Student: The target is a DUF5076 domain-containing protein from an unclassified Mesorhizobium: MRPTSRSWRCPMSAKSSRQSKPSRTGVNKMSRELEVPAMVVESSEFNEILRVWIGSDAVVTMQDLFGPNAHNWGMVLADIGMHIARMRLEQDGIPEIETLQALEEGYRGRMSEQFNIQHRSLTGRN

The starting design is a 94-residue minibinder: MARTDPIVEPARSDEYRGRPYDIYFIPIFRVSDDGEPDEDDILFIIRVAVTRDGGRTQLTFVHRRISLAEARARADEYVAEGERIARSAIDRDA

Co-folded model of the target and the binder:
């Protein structure tokens, strides 16, 4: 088991290029997507704003429905963090404070990396 | 220069079935306390931006741990990967 830490590390360059089916692969066939709750399926008022998959690569799909108020994104992130802390308490007995501290450290560490980013164009032959 | 650069040119801008899409490459370096970036192990992000039906923008980010040299050497393959992502999203809208 590899701890899929928030570091976004791909465990290894597992190059088993999977057999692609003729379909577009927008839909998994053997992978385990989280099911959409019935109340969301039955109502057009819900919007999906974020999906995350972790594997050899990490993939994130999102749409911004909050417009100019990024504060709302911050509240969503905090709510997810609180749910993570509760889940770890309930499943593994880990104190919520410990999880919240680890989440803060991971978030702050990743943001520090981004402030040190040297942005560049990667125009190989292009 | 010490800050995030404000302007990024896409690696590819094109359209498919009348819908525009953009593909960006975002390399993120691990940097030690003395500011030396590690070019042998970067977090390479392919960012795909697609305008969906109804005018909303969908963003897809693929995070890959590779070297800067590998990212540069395979840039065309990563553009093609991003285009497949964009076109699949546009096809799903249909």
């Amino acid at each position: 088991m590899r701890p899929t830490s928030r570091s976004w590390r791909c465990p290894m360059s597992a190059k088993s290029s999977r057999q692609s089916k003729p379909s577009r692969t927008g839909v998994n066939k053997m992978s385990r997507e989280l099911e959409v709750p019935a109340m969301v399926v039955e109502s057009s008022e819900f919007n999906e704003i974020l999906r995350v998959w972790i594997g050899s690569d990490a993939v994130v799909t999102m749409q911004d429905l909050f417009g100019p108020n990024a504060h709302n994104w911050g509240m969503v992130l905090a709510d997810i963090g609180m749910h993570i802390a509760r889940m770890r308490l309930e499943q593994d007995g880990i104190p919520e404070i410990e999880t919240l501290q680890a989440l803060e450290e991971g978030y702050r560490g990743r943001m520090s990396e981004q402030f040190n980013i040297q942005h560049r164009s990667l125009t190989g032959r292009n | 220069m010490a800050r995030t650069d404000p302007i990024v040119e896409p690696a590819r801008s094109d359209e498919y079935r009348g819908r525009p899409y953009d593909i960006y490459f975002i390399p993120i370096f691990r940097v030690s306390d003395d500011g030396e970036p590690d070019e042998d192990d970067i977090l390479f992000i392919i960012r795909v931006a697609v305008t969906r039906d109804g005018g909303r923008t969908q963003l897809t980010f693929v995070h890959r741990r590779i070297s800067l040299a590998e990212a540069r050497a395979r840039a065309d393959e990563y553009v093609a990967e991003g285009e497949r992502i964009a076109r699949s999203a546009i096809d799903r809208d249909a």

How does it sit?

Tutor: The binder's fourth strand pairs with the target strand from Ala58 to Met62, and binder Arg64 forms a salt bridge with target Asp57. From the second strand, binder Phe25 and Ile28 rest against target Leu122 and Ile117. All structures and outcomes here are computed, and none has been checked by experiment.

Student: Is binding gained or reduced with R30Y+F61Y+R72Q?

Tutor: Neither, by prediction, so the starting design remains the template we build on. The pose shifts and binder Tyr30 meets target Ile117, but the other swaps preserve existing contacts. Binder Tyr61, still aromatic, pairs with target Val60 and lies against Met62, while binder Gln72 still touches target Leu122.

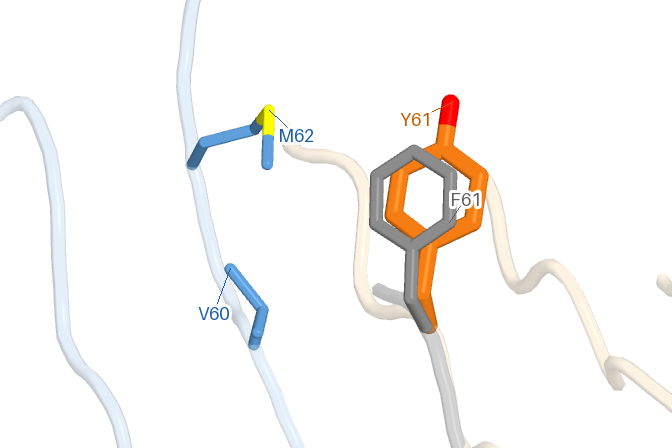
F61Y beside target Val60 and Met62, with the old side chain gray, the new one orange and target residues blue. The close-ups each come from a single predicted structure, whose polar contacts are dashed; the text goes by what most predictions agree on, which may be fewer bonds.

Student: Does the binder attach better after V8G+F25L+L59V?

Tutor: Yes, it is predicted to, and this mutant becomes the template. Binder Leu25 keeps the contact with target Leu122, binder Val59 keeps the backbone bond to target Met62, and the binder's loop position 8 has no steady partner. Valine suits strands and may help as the pose shifts, but the contacts don't explain the gain.

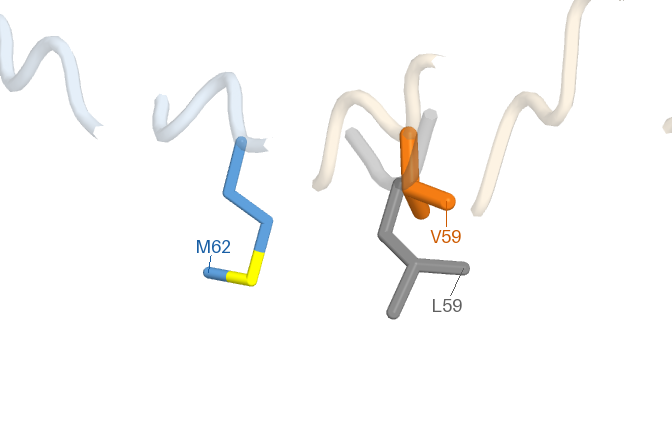
L59V beside target Met62.

Student: What does G8T+P27L do to complex formation?

Tutor: It is predicted to favour it, so both swaps are kept. Binder Pro27 only leans on target Leu122, whereas Leu27 also packs against target Arg120 and bonds to its backbone. In the shifted pose, binder Leu25 pairs with target Leu122 too. Proline has no amide hydrogen to donate, so replacing it plausibly lets this second strand pair up. Binder Thr8 makes no lasting contact.

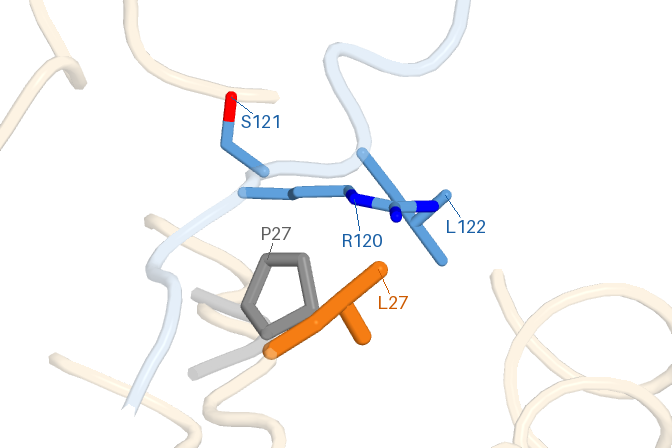
P27L with target Arg120, Ser121 and Leu122.

Student: Does L25R+L27H+H63Q damage the interface?

Tutor: Yes, predicted binding suffers, and the template stays. The pose moves, and both binder leucines' packing on target Leu122 disappears. Binder Arg25 bonds to the backbone of target Arg125 instead, and binder His27 retains only its pairing with target Arg120. Binder Gln63 loses touch with target Val60. Polar side chains are probably poor company for the target's leucine.

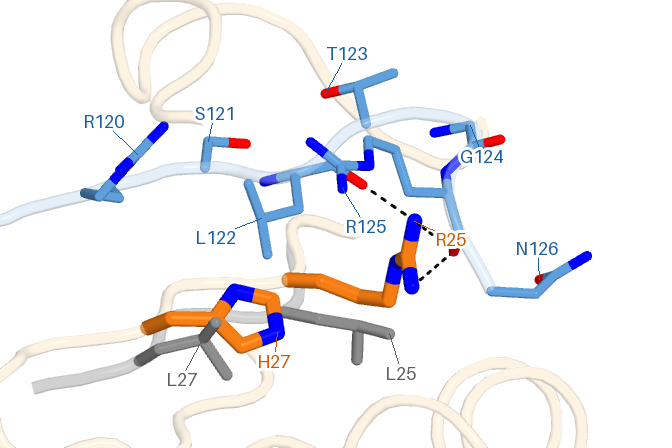
L27H and L25R along the target stretch from Arg120 to Asn126.

Student: Which way does binding move with A11L+V59T+H63S?

Tutor: In neither direction, as modelled, so the template stands. Binder Leu11 touches target Thr123 as alanine does, and binder Thr59, branched like valine, still pairs with target Met62. Binder Ser63 gives up histidine's packing on target Ala58 and Val60 but keeps the backbone pairing with Ala58, which may be what matters there.

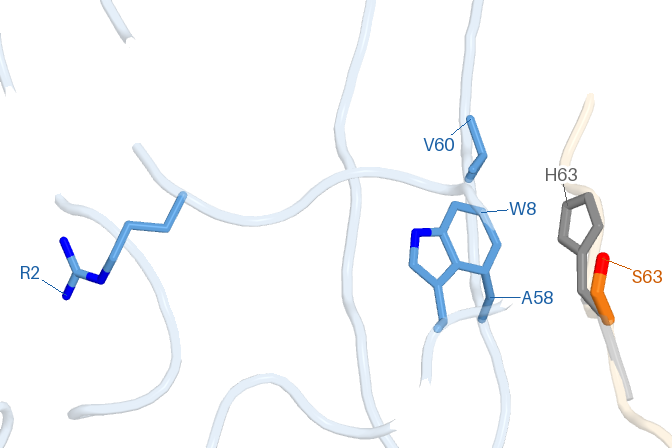
H63S with target Arg2, Trp8, Ala58 and Val60.

Student: Is binding gained or reduced with L27A+R65D?

Tutor: Reduced, in the prediction, and neither swap is kept. Binder Ala27 still pairs with target Arg120 and touches Leu122, but no longer packs against Arg120. Binder Asp65 loses arginine's contact with target Ser5. Alanine may be too small for position 27, though either swap could be responsible.

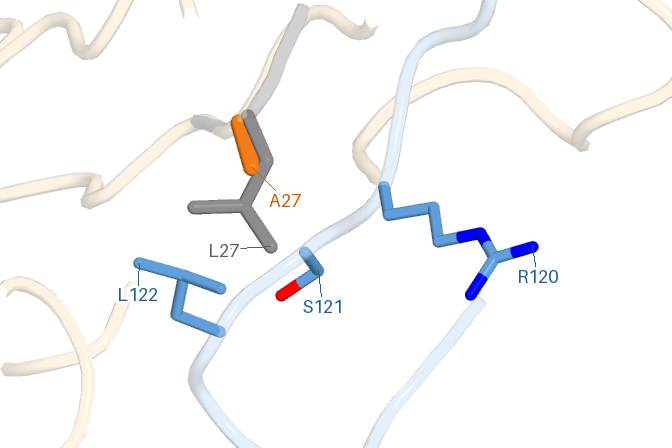
L27A with target Arg120, Ser121 and Leu122.

Student: Does the binder attach better after L43Y+Q58H+R64G?

Tutor: No, it is predicted to attach far less well, and the template stays. In the template, binder Leu43 grazes target Thr4, binder Gln58 rests on target Thr61, and binder Arg64 bridges to target Asp57. The mutant has no reliable placement, so its contacts can't be read. Glycine cannot make that salt bridge and tends to weaken strands, making it a reasonable suspect.

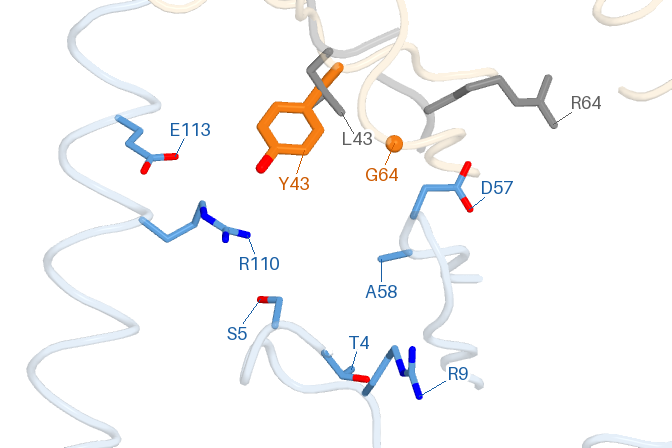
L43Y and R64G with target residues including Thr4, Arg9 and Asp57.

Student: How does I28A+D34E+H63S affect complex formation?

Tutor: Complex formation is predicted to be favoured, giving a new template. Binder Ala28 only brushes target Ile117 and His119, where isoleucine packs, and binder Asp5 now reaches His119. Binder Ser63 again keeps just its pairing with target Ala58, and loop position 34 stays clear of the target. Less bulk at 28 might let the strands settle, but no swap is tested alone.

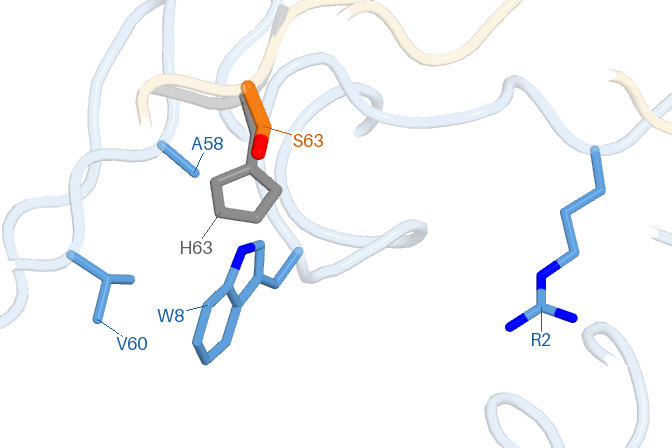
H63S near target Ala58 and Val60, with Arg2 and Trp8 also drawn.

Student: Does R30H+F61R+R64M damage the interface?

Tutor: Yes, binding is expected to suffer, so we keep the template. Binder His30 gains packing on target Ile117, but binder Arg61, though still paired with target Val60, loses the ring's contact with Met62. Uncharged binder Met64 cannot form the salt bridge to target Asp57. Those two losses probably outweigh the gain.

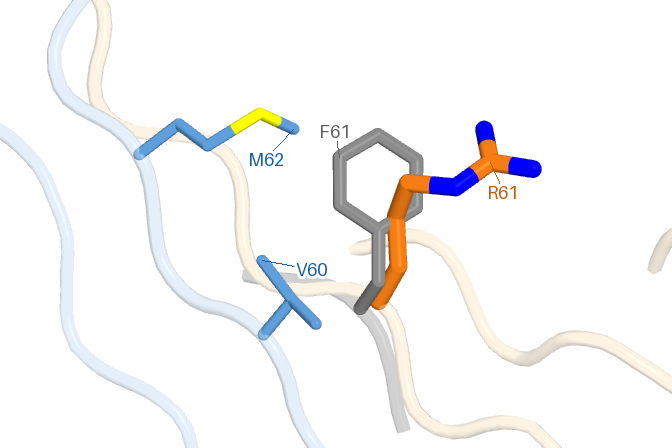
F61R beside target Val60 and Met62.

Student: Which way does binding move with T8G+I66A+R72E?

Tutor: Upward, by prediction, and this mutant becomes the template. Binder Glu72, on the helix, makes a backbone hydrogen bond to target Arg125, where arginine merely skims Leu122. An acid may suit this arginine-bearing end of the target. Binder Gly8 loosens threonine's contact with target Ser121, position 66 has no steady partner, and binder Ile26 gains packing on target His119. Improved mutants have carried position 8 both to and from glycine, so it teaches little.

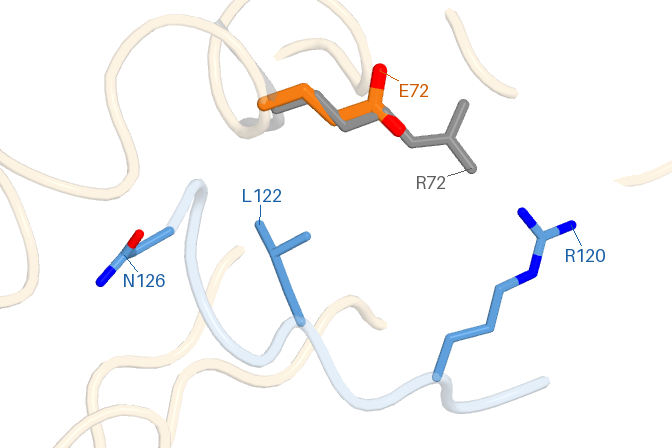
R72E with target Arg120, Leu122 and Asn126.

Student: Is binding gained or reduced with D5Y+I26Y+F29R?

Tutor: Predicted binding is reduced, and the template stays. Binder Tyr5 largely lets go of target His119, while binder Tyr26 keeps that contact and adds Ile117. Binder Phe29 pairs with target Gln118 and packs on it and Arg120, but Arg29 pairs with target Asn116 instead. The backbone bonds of binder Leu25 and Leu27 vanish, suggesting the strand has slipped out of register.

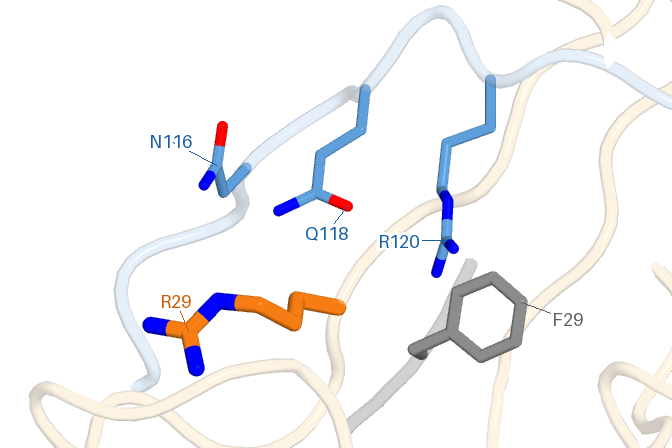
F29R with target Asn116, Gln118 and Arg120.

Student: Does the binder attach better after F44L+R47K+G54D?

Tutor: Yes, the prediction is better attachment, so all three swaps enter the template. Binder Phe44 only grazes target Leu122, and none of the new residues holds a steady target contact. Binder Ala75 now packs on Leu122, perhaps because the smaller Leu44 makes room, but the contacts offer no firm explanation.

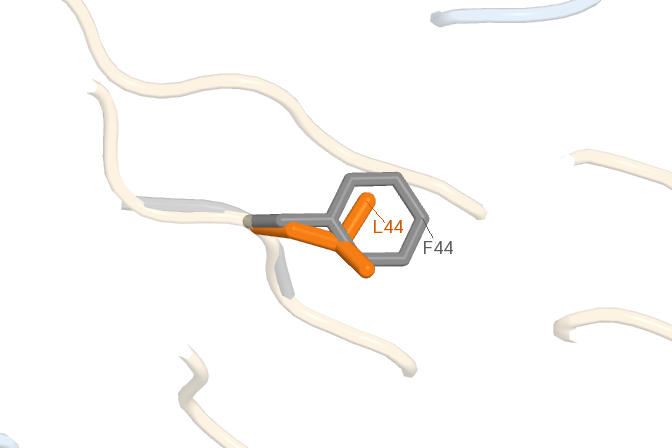
F44L, with the old binder laid onto the new pose and no target residue close enough to draw.

Student: What does V59Y+V62R+R64K do to complex formation?

Tutor: It is predicted to disfavour it strongly, so the template stands. Binder Tyr59 keeps the pairing with target Met62. Binder Arg62 still touches target Val59 and trades valine's packing on Asp57 for a salt bridge, while binder Lys64 hardly reaches Asp57. Moving the bridge apparently doesn't compensate, though bulk at 59 or 62 may also cost something.

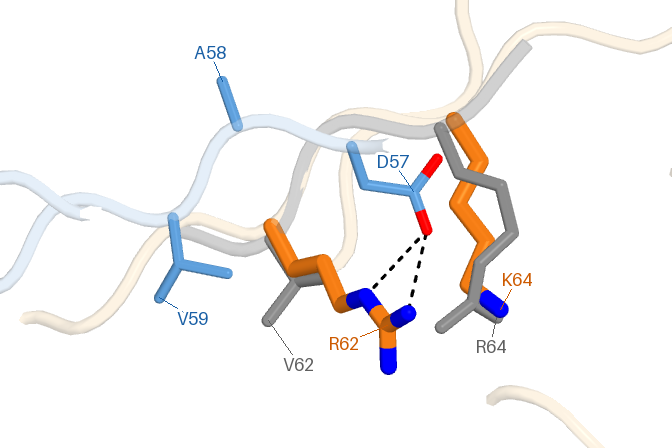
V62R and R64K with target Asp57, Ala58 and Val59.

Student: Does E9Y+R30I+T60R damage the interface?

Tutor: Yes, predicted binding suffers badly, and these swaps are dropped. Binder Tyr9 stays peripheral, and binder Ile30 keeps the contact with target Trp8 and adds Ser7. Binder Thr60 hydrogen-bonds to target Thr61, but Arg60 bonds to Gln63, and binder Val59 switches from target Met62 to Asp64. The fourth strand seems to slide by two residues, plausibly because long arginine cannot replace that short polar link.

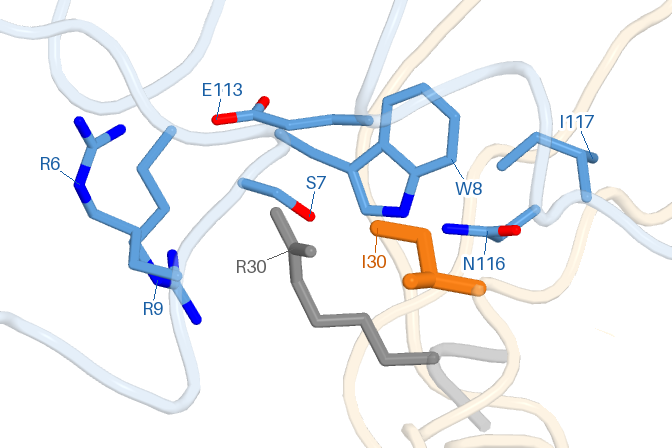
R30I with target residues including Ser7, Trp8 and Ile117.

Student: Which way does binding move with I7V+P10G+R30V?

Tutor: No change is predicted, and the template stays. Binder Val30 adds target Arg6 and Ile117 to the Trp8 contact, while loop positions 7 and 10 have little or no contact before or after. Extra packing at 30 brings no evident benefit, and tolerance of valine hints that the similar isoleucine isn't the previous mutant's main problem.

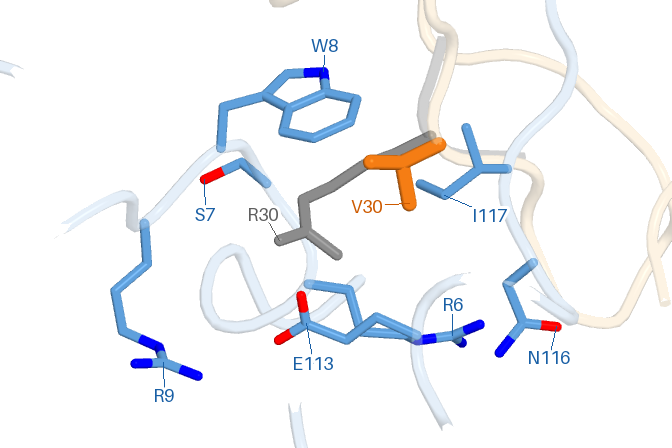
R30V with target residues including Arg6, Trp8 and Ile117.

Student: Is binding gained or reduced with L27M+D41E+A71V?

Tutor: Neither; it is predicted to be about the same, and the template stands. Binder Met27, also sizeable and hydrophobic, keeps the pairing with target Arg120 and the contact with Leu122, and adds packing on Arg120. Binder Glu41 preserves a backbone hydrogen bond to target Trp8. Binder Val71 only skims target Leu122, as alanine does, and binder Ala75 loses its contact there.

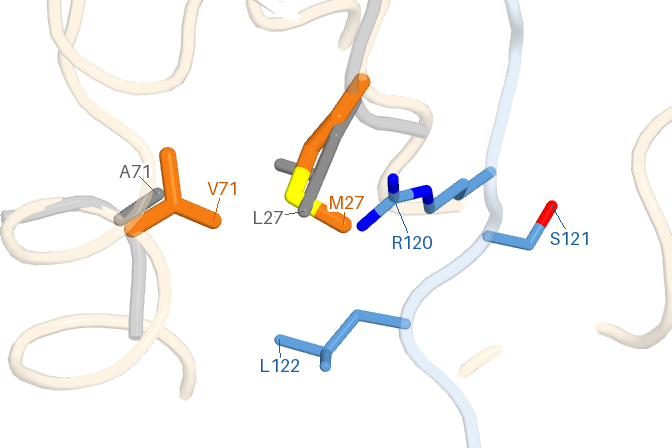
L27M and A71V with target Arg120, Ser121 and Leu122.

Student: Which design is best overall?

Tutor: The template reached with F44L+R47K+G54D, which has a confidently modelled interface and far better predicted binding than the start: MARTDPIGEPARSDEYRGRPYDIYLILAFRVSDEGEPDEDDILLIIKVAVTRDDGRTQVTFVSRRASLAEAEARADEYVAEGERIARSAIDRDA

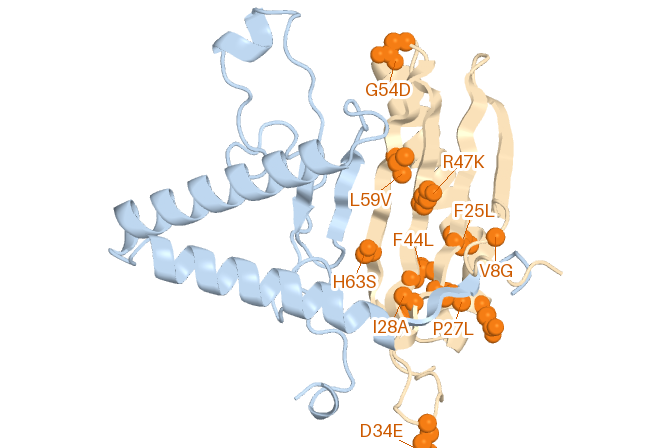
The whole final complex, with the target pale blue, the binder pale orange and side chains that differ from the start as orange spheres.

Student: What does this target want from a binder?

Tutor: The predictions favour two strand pairings held in register, though swaps come in groups and individual credit is inferred. Binder positions 25, 27, 29 and 31 pair with target Leu122, Arg120, Gln118 and Asn116. That side favours hydrophobic side chains: leucine at 25, leucine or methionine at 27 and phenylalanine at 29, with a small alanine acceptable at 28.

Binder positions 59, 61 and 63 pair with target Met62, Val60 and Ala58. Here the predictions favour a small branched residue at 59, threonine at 60 for target Thr61, an aromatic ring at 61, valine at 62 and arginine at 64 for target Asp57. Serine suffices at 63.

They argue against proline, alanine or histidine at 27, and against arginine at 25, 29 or 60 through 62. Avoid replacing binder Arg64 as well, since every mutant that does so, even with lysine, is predicted to bind less well.